Mutating an antibody Fv against the sulfurtransferase subunit TusB

Target, TusB from Pseudomonadota: MATLNIVNKSPFEKRTLEQCLSRIADDDSVLLIEDASVVAVSGTAYADQLQGSKQKVYVLSPDLAARGLAESSLLDGLTAVDYSGFVELVTTHDRVHSWL

Starting Fv: VH: EVQLVQSGAEVKKPGASVKVSCKASGYTFTDAYMYWVRQAPGQGLEWIGEINPKDGNKNFNEKFKSRATLTVDTSTSTAYLELSSLRSEDTAVYYCARDGKEVYWGQGTLVTVSS VL: DIQMTQSPSSLSASVGDRVTITCKASQNVFFSVAWFQQKPGKAPKGLIRSVSLLESGVPSRFSGSGSGTDFTLTISSLQPEDFATYYCQQISNLIYTFGQGTKVEIK

Predicted starting complex, target first:
Amino acid sequence: MATLNIVNKSPFEKRTLEQCLSRIADDDSVLLIEDASVVAVSGTAYADQLQGSKQKVYVLSPDLAARGLAESSLLDGLTAVDYSGFVELVTTHDRVHSWL
Amino acid sequence: EVQLVQSGAEVKKPGASVKVSCKASGYTFTDAYMYWVRQAPGQGLEWIGEINPKDGNKNFNEKFKSRATLTVDTSTSTAYLELSSLRSEDTAVYYCARDGKEVYWGQGTLVTVSS
Amino acid sequence: DIQMTQSPSSLSASVGDRVTITCKASQNVFFSVAWFQQKPGKAPKGLIRSVSLLESGVPSRFSGSGSGTDFTLTISSLQPEDFATYYCQQISNLIYTFGQGTKVEIK
């Protein structure tokens, strides 16, 4: 039973990424969108936690591009997806949980 | 195959407490959150709160936070809702539900609060 | 908290009609919307998860759609067994909320 957890806020603005990671199951996935996408390229404690997690971690690449961040800067172990990949993640997971 | 079997109907006086049980079978009890919903007569569904049986983590609707207690007994695969300081407006059918891909519901427990 | 506002609160329709029920979230919840059916005297039953994904055993006449804050449950050809109350639910953060329900009556 795998949930797609969507996080849209930066951990510098809200604690919803932290809440997500505390609730998440081992077979869940995380999708970073909007301002949360900056975590996918930064060397913060959250980035270290995501790289070490059991969950698959994705980032929406248009949201990186909109913030001037390159996919080549993506932290190891994280996967970029486009809009069609976003929809595919939704349809292939058992459930979606948004962290707003 | 997933089943949630709830305890029987209760009649309580205002100011009392009630404890509703929900016995789960057909899945690994610690793999899914259990949440509770109530429905007053002729009214809609109201989410009360949830518990993770794996670690006891709980989250509540603010309306119930001061009066509701959620517990589990993993040895019997049973979840419990306790609601204290009952009022007549707490008269409702109380449901447990296993959260997940398919949400499975108990049969409901009528709690009647009357003087 | 994120509120879900359903409309209409009730409707009457004939067998074979196309029925639509709408639900508006107080903010963008992305794909985190589910729909439930409840028949009198019974527990709710899941119909749709993630806006548009049918639950197991749900007839294909049921469909869900939506974007932004606006979500729709559609019954393409209403059947007598579809007499029920329908609820949307948002699944976000730590608190879930239901819409107030839509009662569907068959003429």

Binder residues carry H: (heavy chain) or L: (light chain) and are numbered sequentially along each chain, not by an antibody scheme. Target residues have no prefix. All structures and outcomes here were computed, not measured.

The site centred on TusB's C-terminal strand, Arg95 to Trp99, with flanking Asp94 and Leu100 and nearby helices. Light-chain loops CDR-L1 and CDR-L3 hydrogen-bonded to the strand and packed around it, while the heavy chain formed salt bridges with Arg23, Asp94 and Arg95. Each mutant was compared with the baseline, the best design up to that point.

1. In silico, L:leucine 94 to glycine sharply lowered predicted affinity. The leucine had packed against Trp99; glycine only grazed Gln19, and the Fv docked differently. In this background, the side chain may have helped hold the binder's orientation.

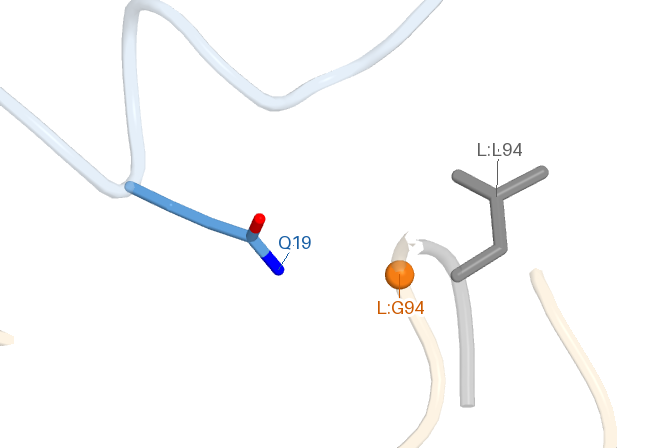
L:leucine 94 to glycine near Gln19, with the old binder overlaid on the new pose, the old side chain gray, the new residue orange and the target blue. The close-ups each come from a single predicted structure, whose polar contacts are dashed; some don't hold up in repeat predictions, and the text doesn't count them.

2. The mutation was L:serine 92 to tyrosine, and the predicted verdict was strongly destabilizing for binding. Serine had rested against Ser98 and Leu100, whereas the mutant could not be placed reliably. The ring was probably too large to fit beside the strand.

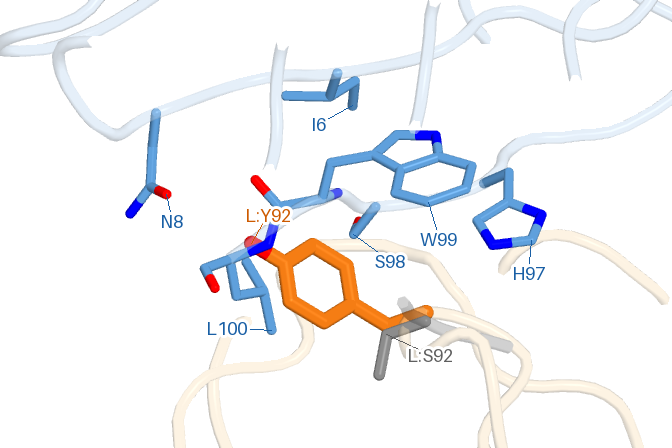
L:serine 92 to tyrosine, overlaid on the earlier pose near His97, Ser98, Trp99 and Leu100.

3. By the model's reckoning, combining H:tyrosine 33 to methionine, H:glycine 100 to isoleucine, L:serine 50 to threonine and L:leucine 53 to glycine gave a much weaker binder. H:Met33 traded Arg23 for Met1 and Arg95, H:Ile100 met Asp94, and L:Thr50 lay against Val90 and Val96. L:Gly53 lost the contact with Thr91. No single mutation could be blamed.

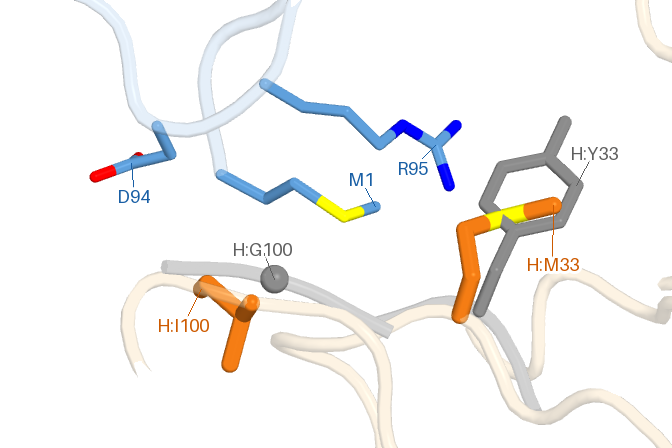
H:tyrosine 33 to methionine and H:glycine 100 to isoleucine, with Met1, Asp94 and Arg95.

4. H:aspartate 99 to glycine left computed affinity about unchanged, and the baseline stayed. The salt bridge to Arg95 disappeared, leaving only a faint touch on Met1. That charge pair seemed dispensable here, perhaps because its attraction barely repaid the cost of shedding water.

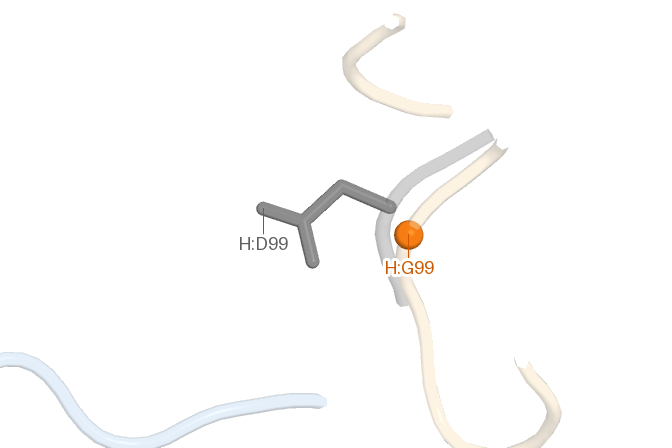
H:aspartate 99 to glycine, with no target residue close enough to draw.

5. For L:serine 32 to glycine, the predicted verdict was neutral for binding. Hydrogen bonds to Val96 and Ser98 went, as did the backbone bond from L:Ile91 to Ser98. New packing of H:Asp99 on Arg95 and L:Leu94 on His97 may have compensated. Serine was retained.

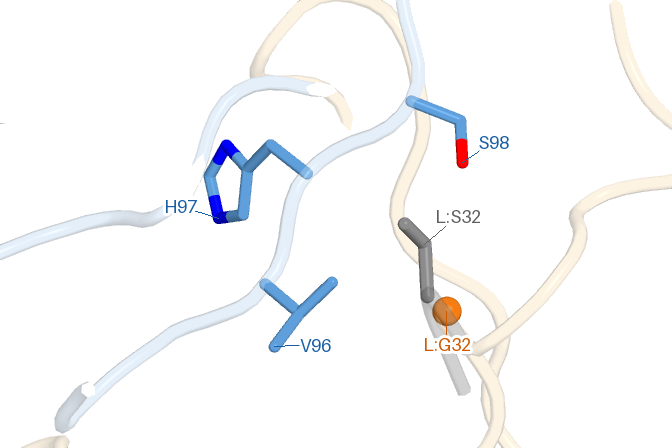
L:serine 32 to glycine beside Val96, His97 and Ser98.

6. The model rated the L:isoleucine 91 to leucine mutant a stronger binder, and it became the baseline. This CDR-L3 residue kept its His97 packing and backbone bond with Ser98 while also reaching Arg95. Nearby, L:Leu94 gained packing and a backbone hydrogen bond to His97, which L:Tyr96 no longer leaned on. Moving the side-chain branch outward probably improved the fit along the strand.

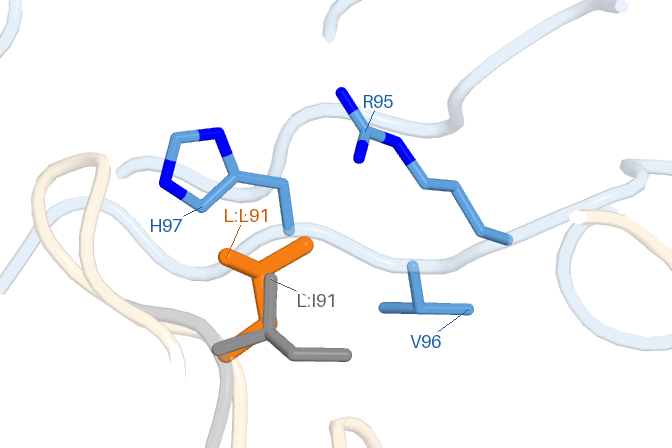
L:isoleucine 91 to leucine beside Arg95, Val96 and His97.

7. In silico, H:lysine 101 to aspartate, L:leucine 91 to valine, L:asparagine 93 to threonine and L:tyrosine 96 to glutamate together greatly lowered predicted affinity. No dependable pose emerged. H:Lys101 had lain against Asp94, so an aspartate there may have been repelled. The other three positions had all hydrogen-bonded to the strand, leaving several possible causes.

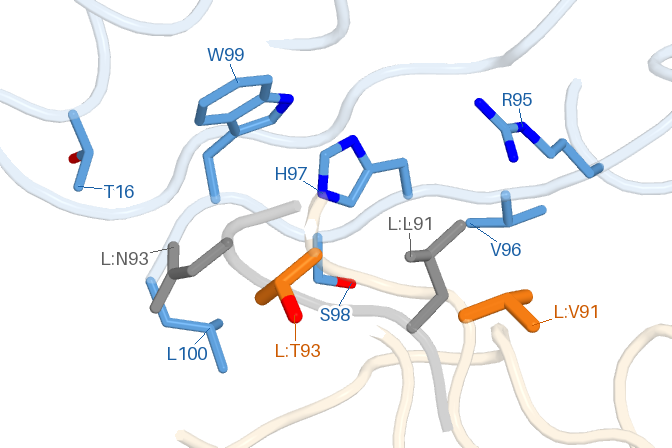
L:asparagine 93 to threonine and L:leucine 91 to valine, overlaid on the earlier pose along Arg95 to Leu100.

8. The mutations were H:alanine 32 to tyrosine, H:asparagine 57 to arginine, H:glutamate 102 to asparagine and L:leucine 94 to glycine; the predicted verdict was stabilizing for binding. All four entered the baseline. H:Tyr32 packed against Met1, and the long H:Arg57 lay on Arg23 and hydrogen-bonded to the backbones of Arg23 and Ile24. Their predecessors had scarcely reached the target. H:Asn102, like the glutamate, made no steady contact. L:Gly94 gave up packing on His97 and Trp99 but kept its backbone bond to His97. The new heavy-chain contacts may have offset a mutation that was harmful in mutant 1, although no contribution was isolated.

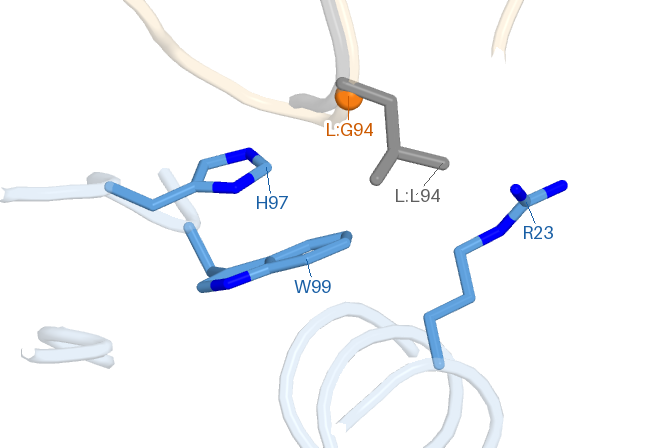
L:leucine 94 to glycine, with Arg23, His97 and Trp99.

9. By the model's reckoning, L:serine 50 to tyrosine made a weaker binder than the baseline. Serine had only brushed Val90 and Val96. Tyrosine packed on these, Thr91 and Arg95, and bonded to the backbone from His93 to Arg95. However, L:Arg49 lost its bonds to Thr91 and His93, and L:Tyr96 its bond to Arg95. The ring apparently displaced more useful interactions than it supplied.

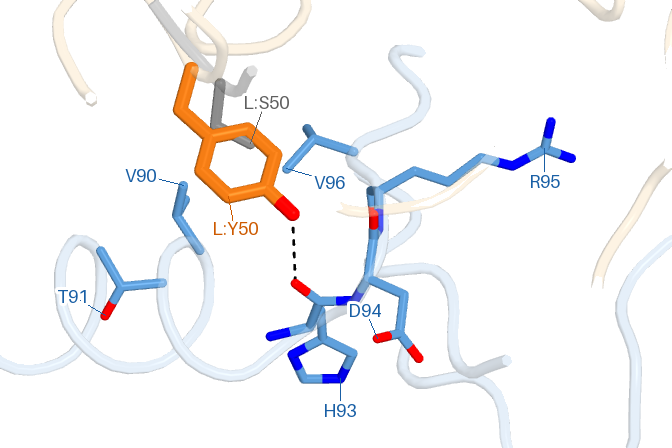
L:serine 50 to tyrosine among Val90, Thr91 and His93 to Val96.

10. Together, H:arginine 57 to isoleucine, H:glycine 100 to alanine, L:phenylalanine 31 to tyrosine and L:asparagine 93 to serine steeply reduced computed affinity. Neither new heavy-chain residue held a steady contact. L:Tyr31 left the hydrophobic patch of Phe86, Val90 and Val96 for Arg95 and His97, and L:Ser93 lacked the asparagine's bonds to His97, Ser98 and Leu100. Several likely anchors had gone at once.

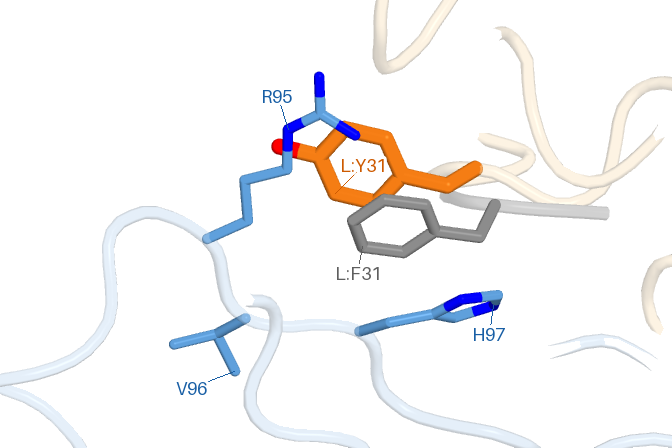
L:phenylalanine 31 to tyrosine, with Arg95, Val96 and His97.

11. For L:phenylalanine 30 to tyrosine, the modelled verdict was neutral for binding. The ring stayed on Asn8, Ile33 and Leu100, exchanging packing on Ile6 and Glu34 for hydrogen bonds to Asn8 and Glu34. This partly polar surface seemed to accept either aromatic residue. Phenylalanine stayed.

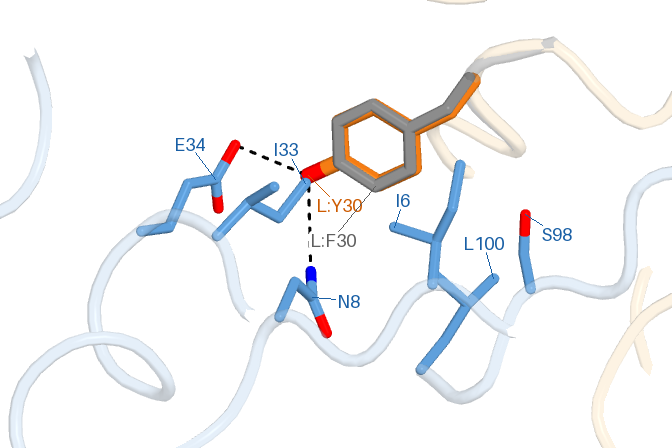
L:phenylalanine 30 to tyrosine among Ile6, Asn8, Ile33, Glu34 and Leu100.

12. The L:serine 92 to arginine mutant was predicted to bind more weakly than the baseline. Arginine still touched Ser98 and Leu100, but L:Ile2 lost its packing on Leu100. As with tyrosine, the result suggested little room for a large side chain.

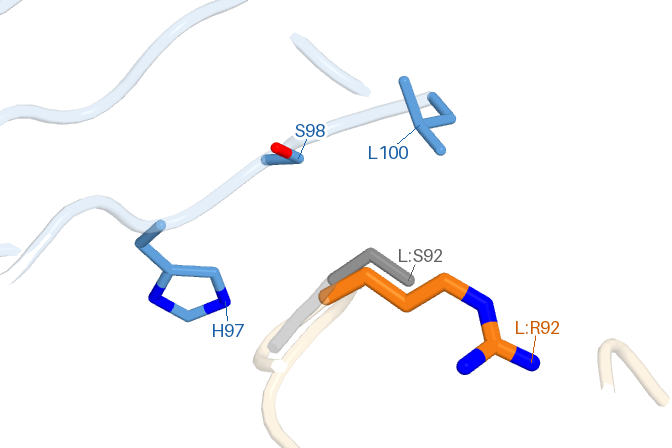
L:serine 92 to arginine beside His97, Ser98 and Leu100.

13. In silico, H:aspartate 31 to asparagine, H:tyrosine 33 to lysine, H:glycine 100 to histidine and L:phenylalanine 30 to isoleucine jointly lowered expected affinity. H:Asn31 lost the backbone bond with Met1. H:Lys33 and H:His100 both met Arg95, the lysine bringing like charges together. L:Ile30 kept most of the ring's contacts, but L:Ile2 and L:Gln27 came off Leu100. Both repulsion and looser packing could have contributed.

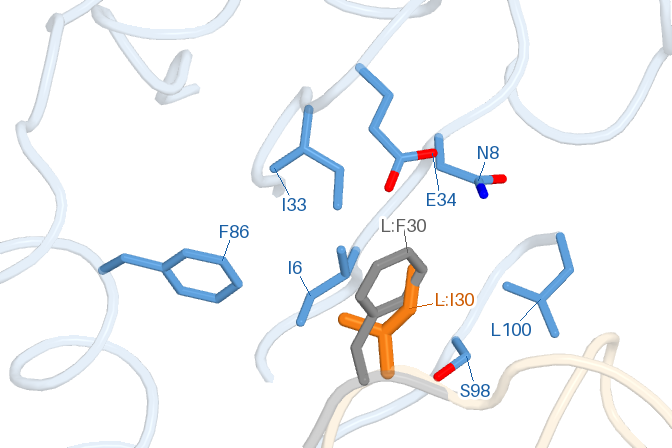
L:phenylalanine 30 to isoleucine, with Ile6, Asn8, Ile33, Ser98 and Leu100.

14. The mutations were H:glycine 100 to asparagine, L:serine 32 to alanine, L:serine 92 to threonine and L:asparagine 93 to glycine; the predicted verdict was strongly destabilizing for binding. H:Asn100 gained packing on Met1 and Asp94, but L:Ala32 lost a hydrogen bond to Ser98 and L:Thr92 no longer packed there. L:Gly93 kept the backbone bonds to the strand and added one to Arg23, while losing the bond to Leu100. A looser hold on the C-terminus was a plausible cause.

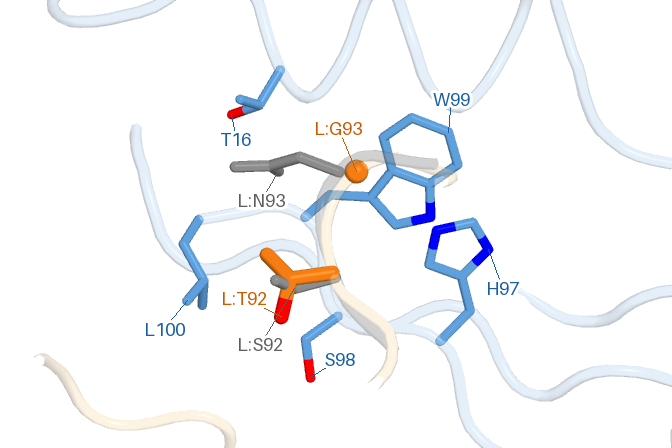
L:asparagine 93 to glycine and L:serine 92 to threonine, with Thr16 and His97 to Leu100.

15. By the model's reckoning, H:tyrosine 32 to tryptophan gave about as good a binder as the baseline, which was kept. The larger ring retained Met1 and also reached Asp94, suggesting that tyrosine already supplied the useful packing.

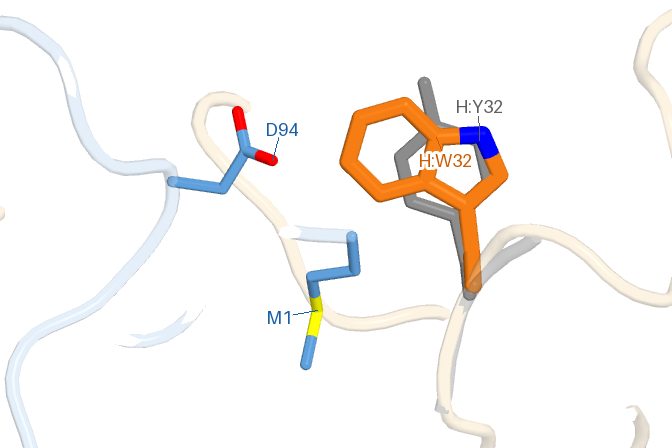
H:tyrosine 32 to tryptophan beside Met1 and Asp94.

16. L:asparagine 28 to lysine made little difference to computed affinity and was not carried forward. Asparagine had skimmed Leu100, whereas lysine formed a salt bridge with Glu34. A backbone bond to Ser98 also shifted from L:Val29 to L:Phe30. Restraining the flexible lysine may have cancelled the gain.

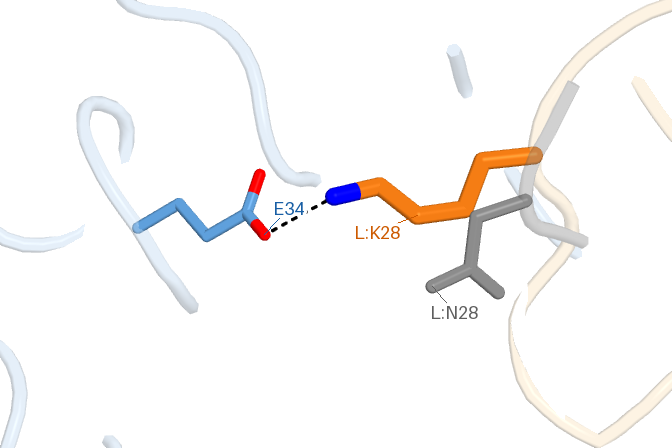
L:asparagine 28 to lysine beside Glu34.

17. For H:asparagine 59 to arginine, the predicted verdict was neutral for binding, so asparagine remained. It had hydrogen-bonded to Arg23. Arginine bonded to that residue's backbone and to His97, and packed on Trp99, but its closeness to the positive Arg95 possibly offset these additions.

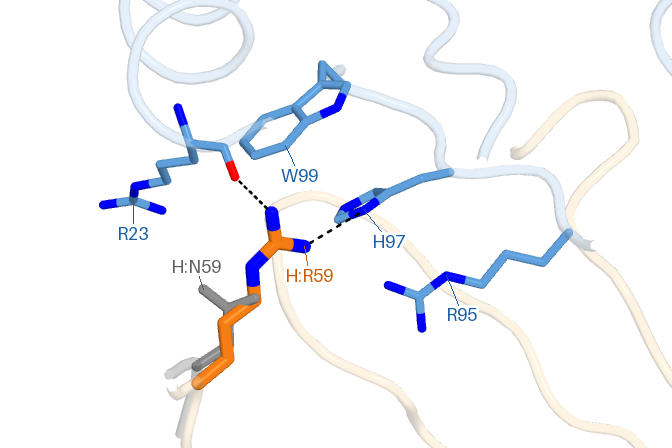
H:asparagine 59 to arginine among Arg23, Arg95, His97 and Trp99.

18. The H:aspartate 31 to serine mutant was modelled as binding about as well as the baseline and was not adopted. Both residues made the same backbone-to-backbone bond with Met1, which probably explained why the side chain mattered little.

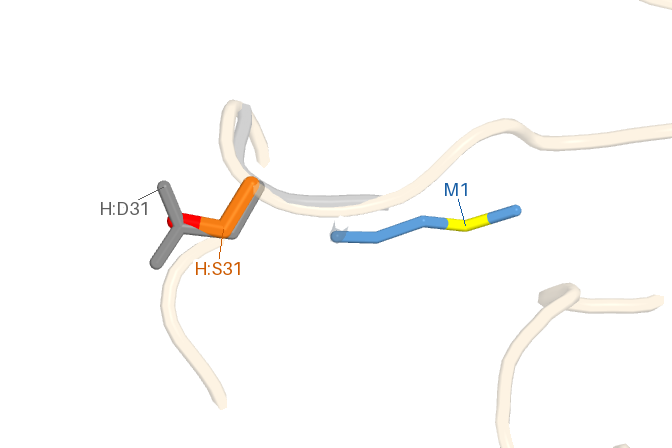
H:aspartate 31 to serine beside Met1.

The best design overall was mutant 8, carrying H:Tyr32, H:Arg57, H:Asn102, L:Leu91 and L:Gly94. It was predicted to bind far better than the starting Fv, with a confidently modelled interface.

Final Fv: VH: EVQLVQSGAEVKKPGASVKVSCKASGYTFTDYYMYWVRQAPGQGLEWIGEINPKDGRKNFNEKFKSRATLTVDTSTSTAYLELSSLRSEDTAVYYCARDGKNVYWGQGTLVTVSS VL: DIQMTQSPSSLSASVGDRVTITCKASQNVFFSVAWFQQKPGKAPKGLIRSVSLLESGVPSRFSGSGSGTDFTLTISSLQPEDFATYYCQQLSNGIYTFGQGTKVEIK

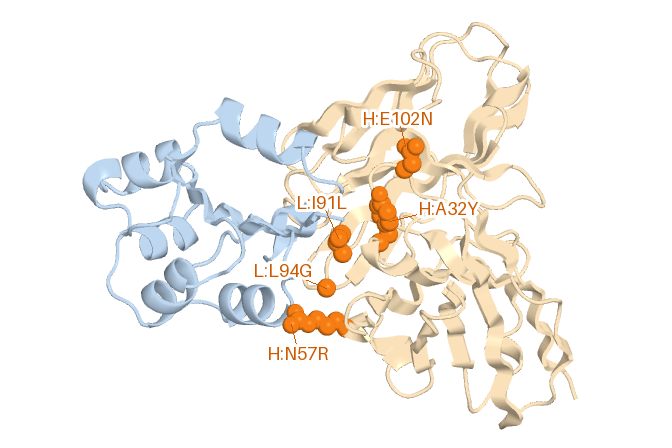
The whole final complex, with TusB pale blue, the Fv pale orange and side chains that differ from the start as orange spheres.

The predictions favored a binder that followed TusB's C-terminal strand closely with CDR-L3: leucine at L:91 against Arg95 and His97, a small serine at L:92, and asparagine at L:93 bonding to the strand and Leu100. Aromatic packing flanked this core, with phenylalanine or tyrosine at L:30 and phenylalanine at L:31 on the Phe86, Val90 and Val96 patch. On the heavy chain, the favored combination placed an aromatic ring at H:32 on Met1 and arginine at H:57 against the backbone of Arg23 and Ile24. The evidence for L:31, L:93 and H:57 came only from combined mutations.

The predictions disfavored bulk at L:92, tyrosine at L:50, and glycine at L:94 in the otherwise unchanged starting Fv. Mutants that brought positive charge near Arg95 showed no gain, and extra contacts or salt bridges did not reliably raise predicted affinity, especially when they displaced existing hydrogen bonds.